# Shaping a minibinder against a viral tail protein

The target was a tail protein from a viral metagenome, possibly a single domain of it. The surface covered by the binder ran from the end of a helix, where backbone groups were available for hydrogen bonding, across strands bearing leucines and an aspartate, to a loop presenting a phenylalanine and an asparagine.

Target sequence: MADSIRNQILDAVIAALGAITAGATYNRTVNYVSEDLVHWEKLDKNKFDAAFPLDLSETDEQFALYSTATNDIKATLEIMVTYYIWSGVATTRQARGDAVRDVKKAILNDTTILGLVLDIRPMGTEPVVITDHYSVLEIRFEVDYLYDHTAGG

Starting binder, 70 residues: SFEAFYEEKEKELEEAASIEELRAVQKQFFEYLAKAVAEDPDFFDSALGEISSFASNLKEQVEKLLEKSQ

All structures and changes in binding described here were computed, and none was checked by experiment.

In helix 2 of the starting binder, I19 and R23 met target N71, Q26 hydrogen-bonded to the backbone of target L114, G115 and V117, and F30 lay against target L114 and G115. In helix 3, binder F44 covered target N109, T111 and L114, binder K59 formed a salt bridge with target D119, and binder V62 rested on target L118 and L146. Binder L66, S69 and Q70 gathered around target F63. Every replacement below was made in the binder, and each variant was built on and compared with the running best, initially this design.

## 1. I19N/F30D

Predicted binding was much weaker with I19N/F30D. Both replacements put polar groups on helix 2 where hydrophobic ones had met the target, I19 at target N71 and F30 at target L114 and G115. The variant could not be placed reliably on the target. Burying an aspartate beside a leucine was plausibly costly, but the two effects were not separated.

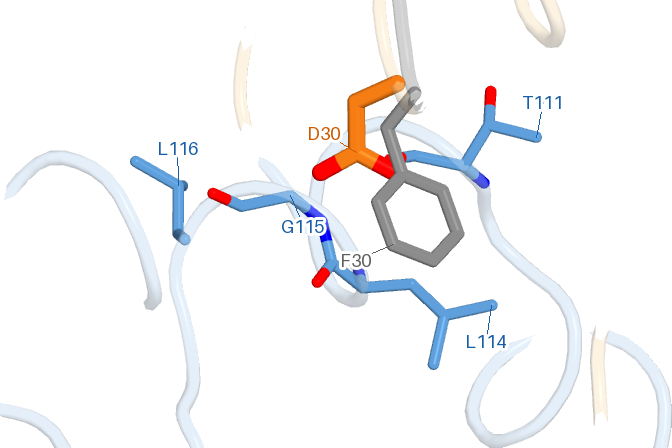
F30D near target T111, L114, G115 and L116, with the variant overlaid on the earlier pose and the old side chain in gray, the new in orange and target residues in blue. Each close-up shows one of several predicted models, with close polar atoms joined by dashes; the text goes by what most predictions agree on, which may be fewer bonds.

## 2. R23D/F30Y

R23D/F30Y made a far poorer predicted binder. Binder R23 had hydrogen-bonded to target N71 and the backbone of target L146, whereas aspartate is short, oppositely charged and normally no hydrogen-bond donor. Tyrosine kept the ring at binder position 30 but added a hydroxyl needing a partner. No trustworthy pose emerged, and either replacement could have been responsible.

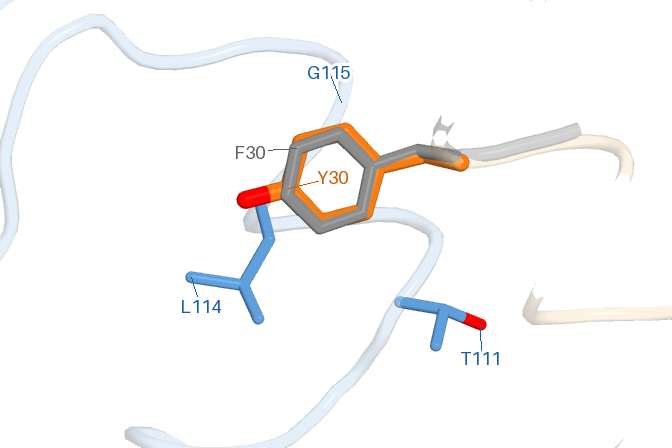
F30Y with target T111, L114 and G115.

## 3. R23K

R23K improved predicted binding and was carried forward as the running best. Like arginine, the lysine reached from helix 2 to lie along target N71, hydrogen-bonding to it and to the backbone of target L146. A long, positively charged donor therefore seemed to suit this site. The contacts were the same, so they did not explain the preference for lysine.

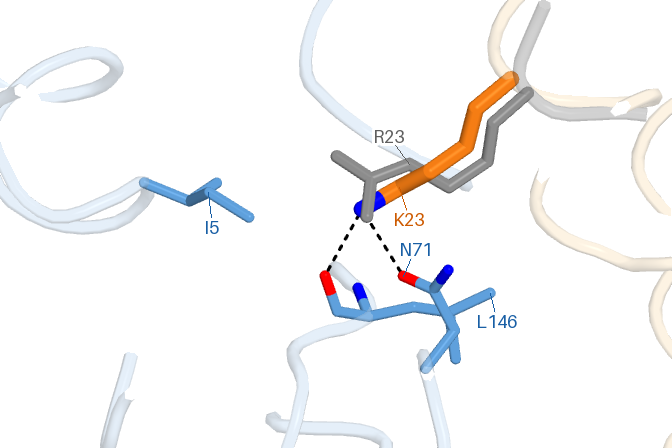
R23K with target I5, N71 and L146.

## 4. E20A/Q26N

With E20A/Q26N, predicted binding was greatly reduced. In the running best, E20 on helix 2 had leaned on and hydrogen-bonded to target T70, but alanine only grazed target T70 and N71. Binder N26 kept the backbone hydrogen bond to target L114 and lost those to G115 and V117. Binder Q70 also left target F63. This variant alone could not show which loss mattered most.

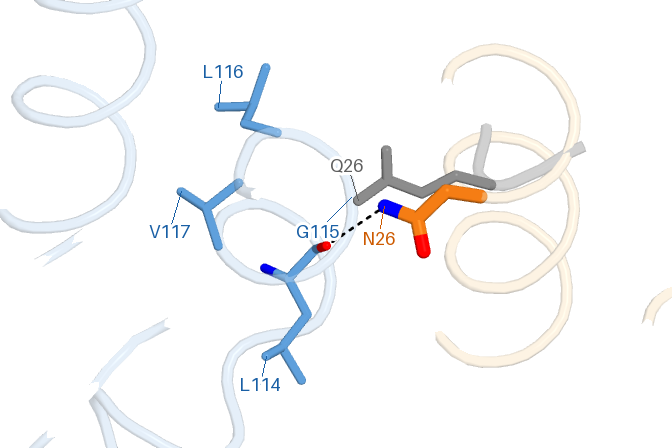
Q26N beside target L114, G115, L116 and V117.

## 5. F30L/L66Q

By the model, F30L/L66Q was far less likely to bind. Binder F30 had by now spread over target T111, L114 and G115, while binder L66 in helix 3 sat against target F63. Leucine offered a smaller, branched surface in place of a flat ring, and glutamine brought an amide to a hydrophobic contact. Both were plausible liabilities, but the pose was too uncertain to inspect.

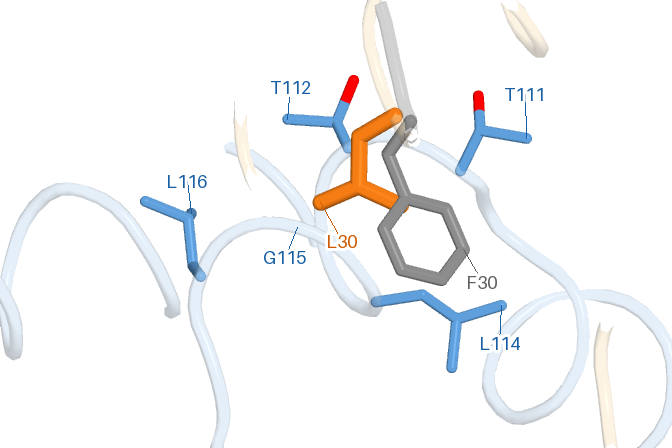
F30L, overlaid on the earlier pose, with target T111, T112, L114, G115 and L116.

## 6. Q26N

Q26N alone left predicted binding much weaker. The glutamine on helix 2 had lain against target G115 and bonded to the backbone of target L114, G115 and V117, whereas asparagine held only L114. The two side chains carry the same amide and differ by one methylene, so reach was the likely problem. This replacement was enough to cause a large loss without the E20A of variant 4.

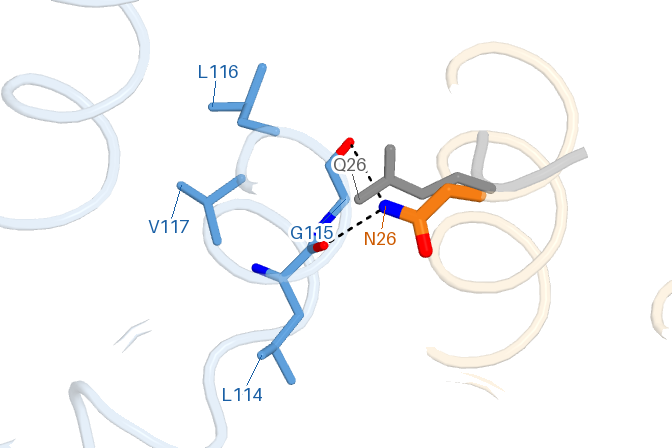
Q26N with the target segment from L114 to V117.

## 7. A34V/Q70Y

A34V/Q70Y was a much poorer predicted binder. Valine on helix 2 turned a marginal contact with target T111 into a firmer one, and tyrosine at the binder's C-terminus lay against target F63 as glutamine had. These contacts did not account for the loss. Closer packing in a model was no guarantee of a better outcome.

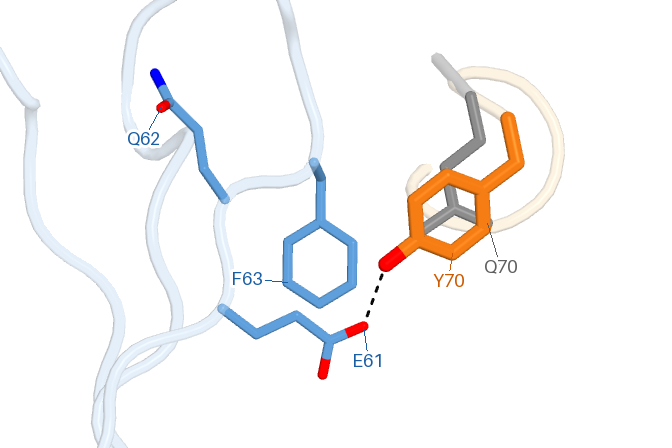
Q70Y near target E61, Q62 and F63.

## 8. A34F

Predicted binding was sharply reduced by A34F. Alanine had only brushed target T111, and the much larger ring did no more than brush target T111 and T112. Bulk at this edge of helix 2 thus gained no real packing. It may have disturbed how the binder sat, although the contacts did not show this.

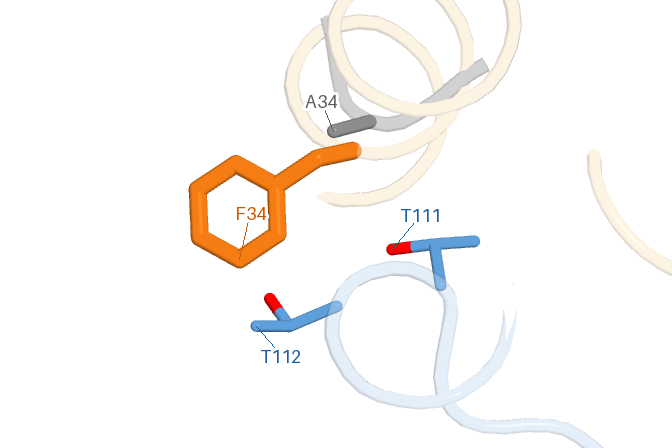
A34F beside target T111 and T112.

## 9. F44S

F44S made binding far less likely, by the model. The ring on helix 3 had covered target N109, T111 and L114, and serine kept no lasting contact with the target. The likely cost was the loss of buried nonpolar surface on the target's helical patch, which a small polar side chain could not replace.

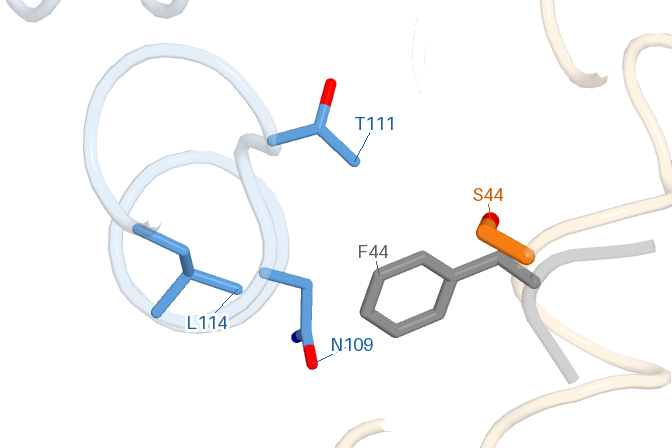
F44S with target N109, T111 and L114.

## 10. F30T/L66Y

For F30T/L66Y, predicted binding was much weaker. Binder T30 still met target L114 and G115 but no longer reached T111. Binder Y66 stayed on target F63 and added a hydrogen bond to the backbone of target N71. Elsewhere, binder Q26 lost its bond to target G115, and binder Q70 slipped off target F63. The new hydrogen bond evidently did not offset the costs, which could not be assigned to either replacement.

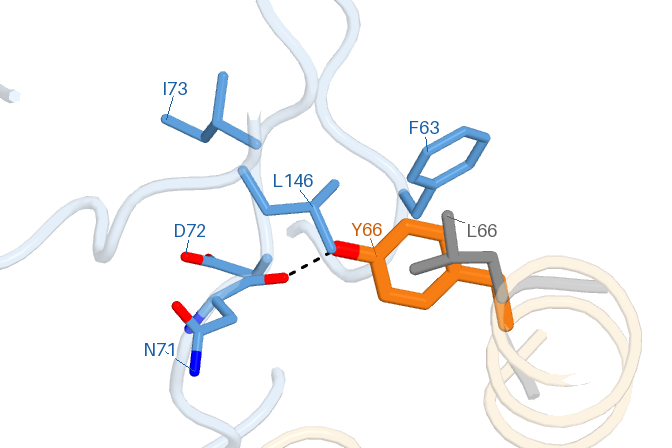
L66Y among target F63, N71, D72, I73 and L146.

## 11. E20D

Predicted binding was essentially unchanged by E20D, and the running best kept its glutamate. The shorter acid on helix 2 gave up its packing and hydrogen bond at target T70 and bonded to target N71 instead. One polar contact with this loop apparently served about as well as another.

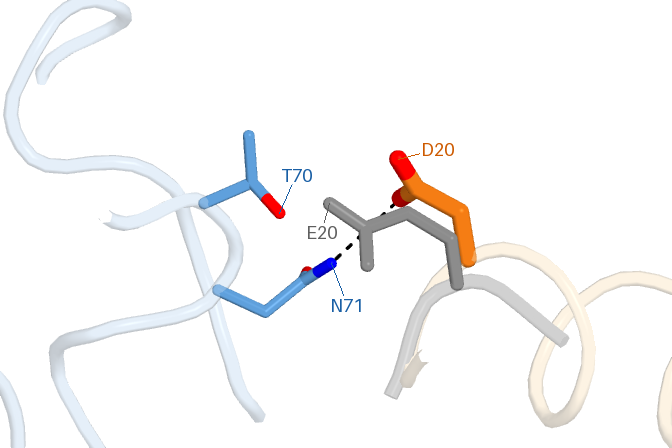
E20D beside target T70 and N71.

## 12. E20L/F44S

E20L/F44S reduced predicted binding. Leucine lost the glutamate's hold on target T70, serine again left target N109, T111 and L114 uncovered, and neither found a steady partner. The loss was milder than with F44S alone, a difference the contacts did not explain. It did suggest that the hydrogen bond to target T70 was dispensable.

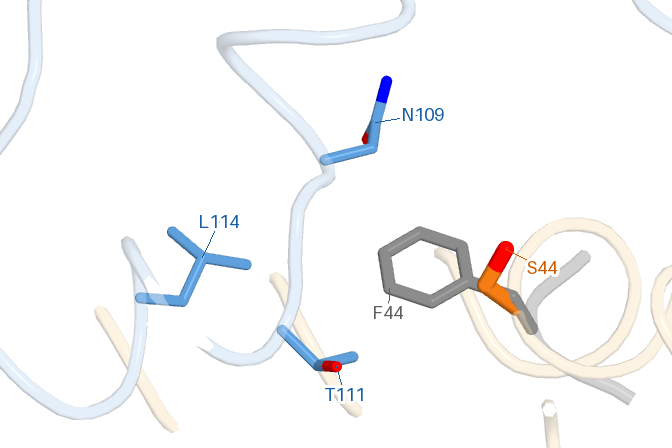
F44S and the target residues N109, T111 and L114.

## 13. F30N

F30N gave a far poorer predicted binder. With a small amide in place of the ring that had covered target T111, L114 and G115, no dependable binding pose was found. Earlier replacements at this helix 2 position had all come with a second change. This one showed that the position mattered in itself, probably for its broad hydrophobic face.

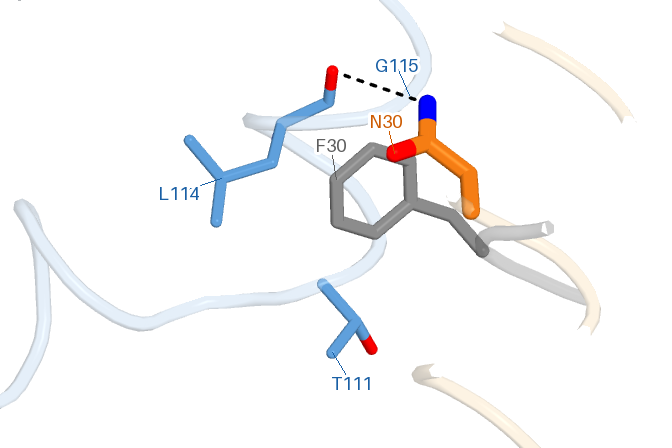
F30N near target T111, L114 and G115.

## 14. K23A

After K23A, predicted binding was greatly reduced. Alanine scarcely reached target N71 and lost the hydrogen bonds to that residue and to the backbone of target L146. Together with variant 3, this suggested that helix 2 needed a long donor here to span the target's loop and neighbouring strand.

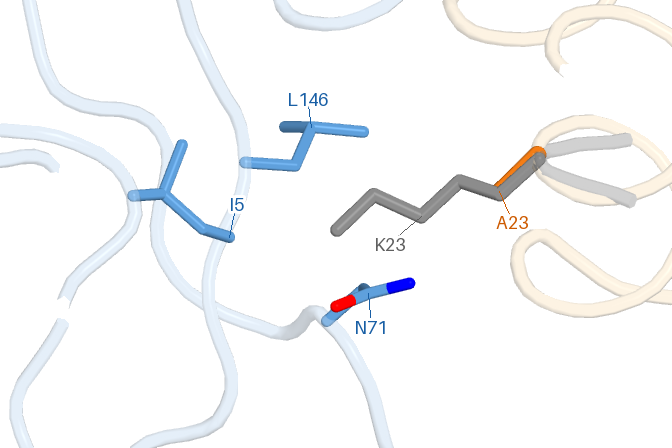
K23A with target I5, N71 and L146.

## 15. F44W/K59V

The model found F44W/K59V much less likely to bind. On helix 3, tryptophan covered target N109, T111 and L114 just as phenylalanine had. Valine stayed against target L118 but gave up the lysine's packing and salt bridge with target D119, and binder Q26 lost its bond to target G115. The missing charge pair was a plausible cause, though the larger ring could also have contributed.

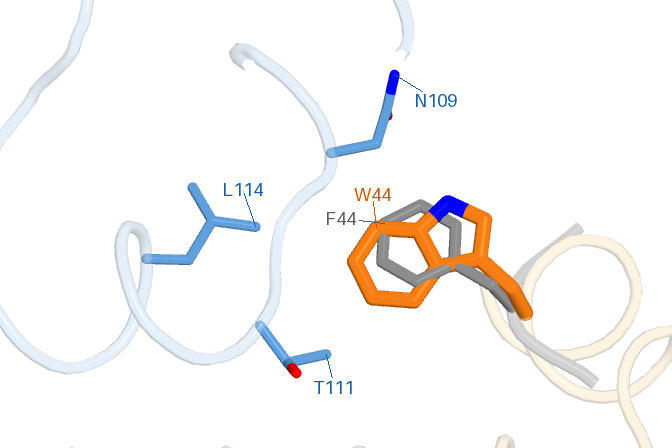
F44W beside target N109, T111 and L114.

## 16. E63L/L66M

Predicted binding was stronger with E63L/L66M, and both helix 3 replacements joined R23K in the running best. Methionine kept the leucine's contact with target F63, and binder I19 now reached that ring too. Binder position 63 had no persistent target contact before or after. Flexible methionine may have fitted the ring better, or leucine at 63 may have steadied the helix, but neither was tested alone.

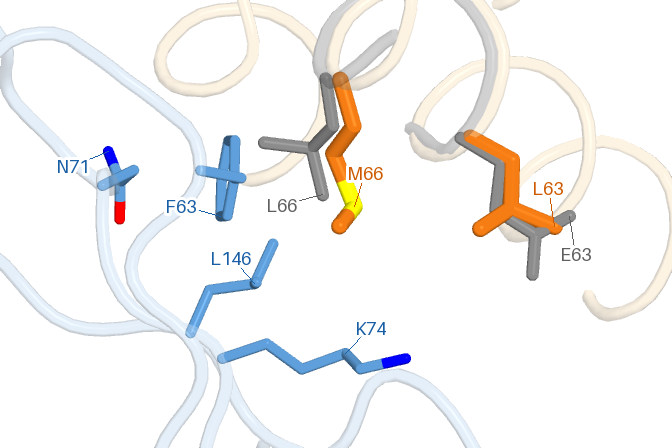
L66M and E63L with target F63, N71, K74 and L146.

## 17. A55R/L58F

A55R/L58F was a better predicted binder and became the running best. Neither helix 3 position had engaged the target consistently before. Binder R55 now lay along target L114 and formed a salt bridge with target D119, while binder F58 settled against target L118. Binder F30 picked up target T111 again, although binder Q26 lost its bond to target G115. Pairing a charge with the aspartate and covering the leucine both made chemical sense, and either or both could have brought the gain.

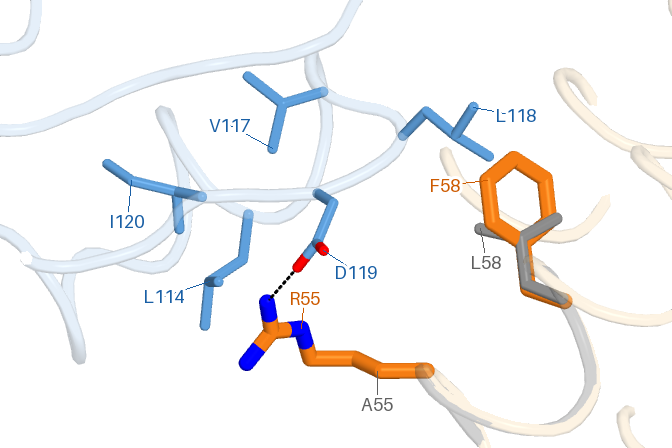
A55R and L58F with target L114, V117, L118, D119 and I120.

## 18. E7K

E7K left predicted binding about the same and was not kept. Neither glutamate nor lysine at this helix 1 position made a lasting target contact, which was probably why even a charge reversal had so little effect.

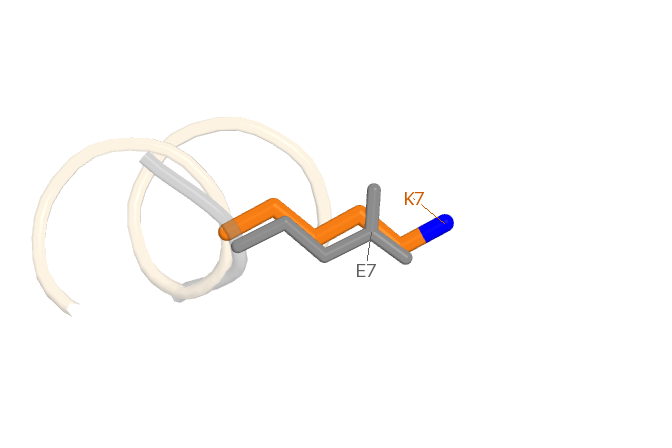
E7K, with no target residue near enough to be drawn.

## 19. Y6F/A34G

With Y6F/A34G, predicted binding was more or less unchanged, and the running best stood. Binder position 6 in helix 1 stayed out of the interface with either ring. Glycine on helix 2 skimmed target T111 as alanine had. Set beside variants 7 and 8, this suggested that binder position 34 tolerated shrinking better than growing.

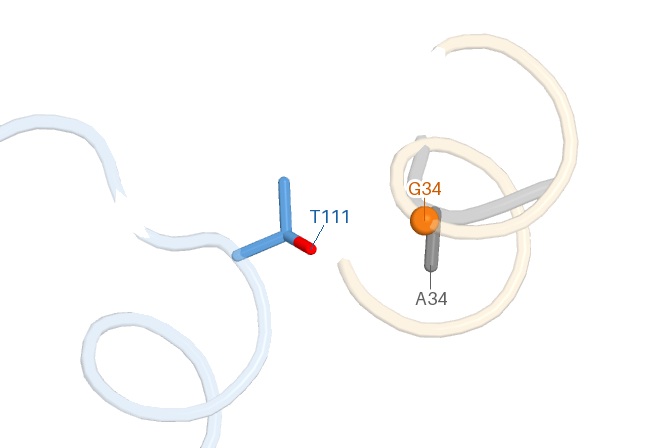
A34G next to target T111.

## The final design

The overall best was variant 17, which carried R23K/A55R/L58F/E63L/L66M. Its predicted binding was much stronger than that of the starting design, and its interface was modelled with confidence.

Final sequence: SFEAFYEEKEKELEEAASIEELKAVQKQFFEYLAKAVAEDPDFFDSALGEISSFRSNFKEQVLKLMEKSQ

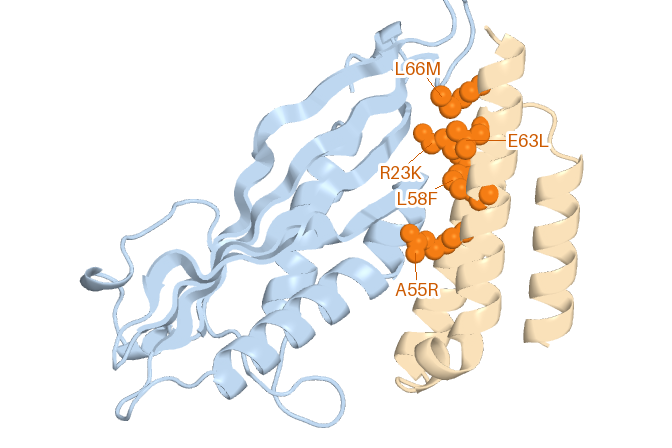
The whole final complex, with the target in pale blue, the binder in pale orange and the side chains that differ from the start as orange spheres.

## What the predictions favored

At the target's helical patch, the predictions favored phenylalanine at binder positions 30 and 44, covering target T111 and L114, and a glutamine at 26 long enough to bond to the backbone of target L114 and V117. Between target N71 and L146, they favored a long, positively charged donor at binder position 23, with lysine ahead of arginine.

Along the strands, the best design faced target D119 with binder R55 and K59, and covered target L118 with the hydrophobic binder residues F58 and V62. Binder I19, M66 and Q70 surrounded target F63, while binder S69 bonded to its backbone. The evidence here was less direct, because these positions were changed only in pairs or not at all.

The predictions argued against shortening binder positions 23 or 26, putting small polar residues at 30 or 44, and adding bulk at 34. They were largely indifferent to the helix 1 replacements tried and to the choice of acid at 20. Overall, they favored a binder that kept its aromatic cover and long hydrogen-bond donors while extending helix 3's contact with target L118 and D119.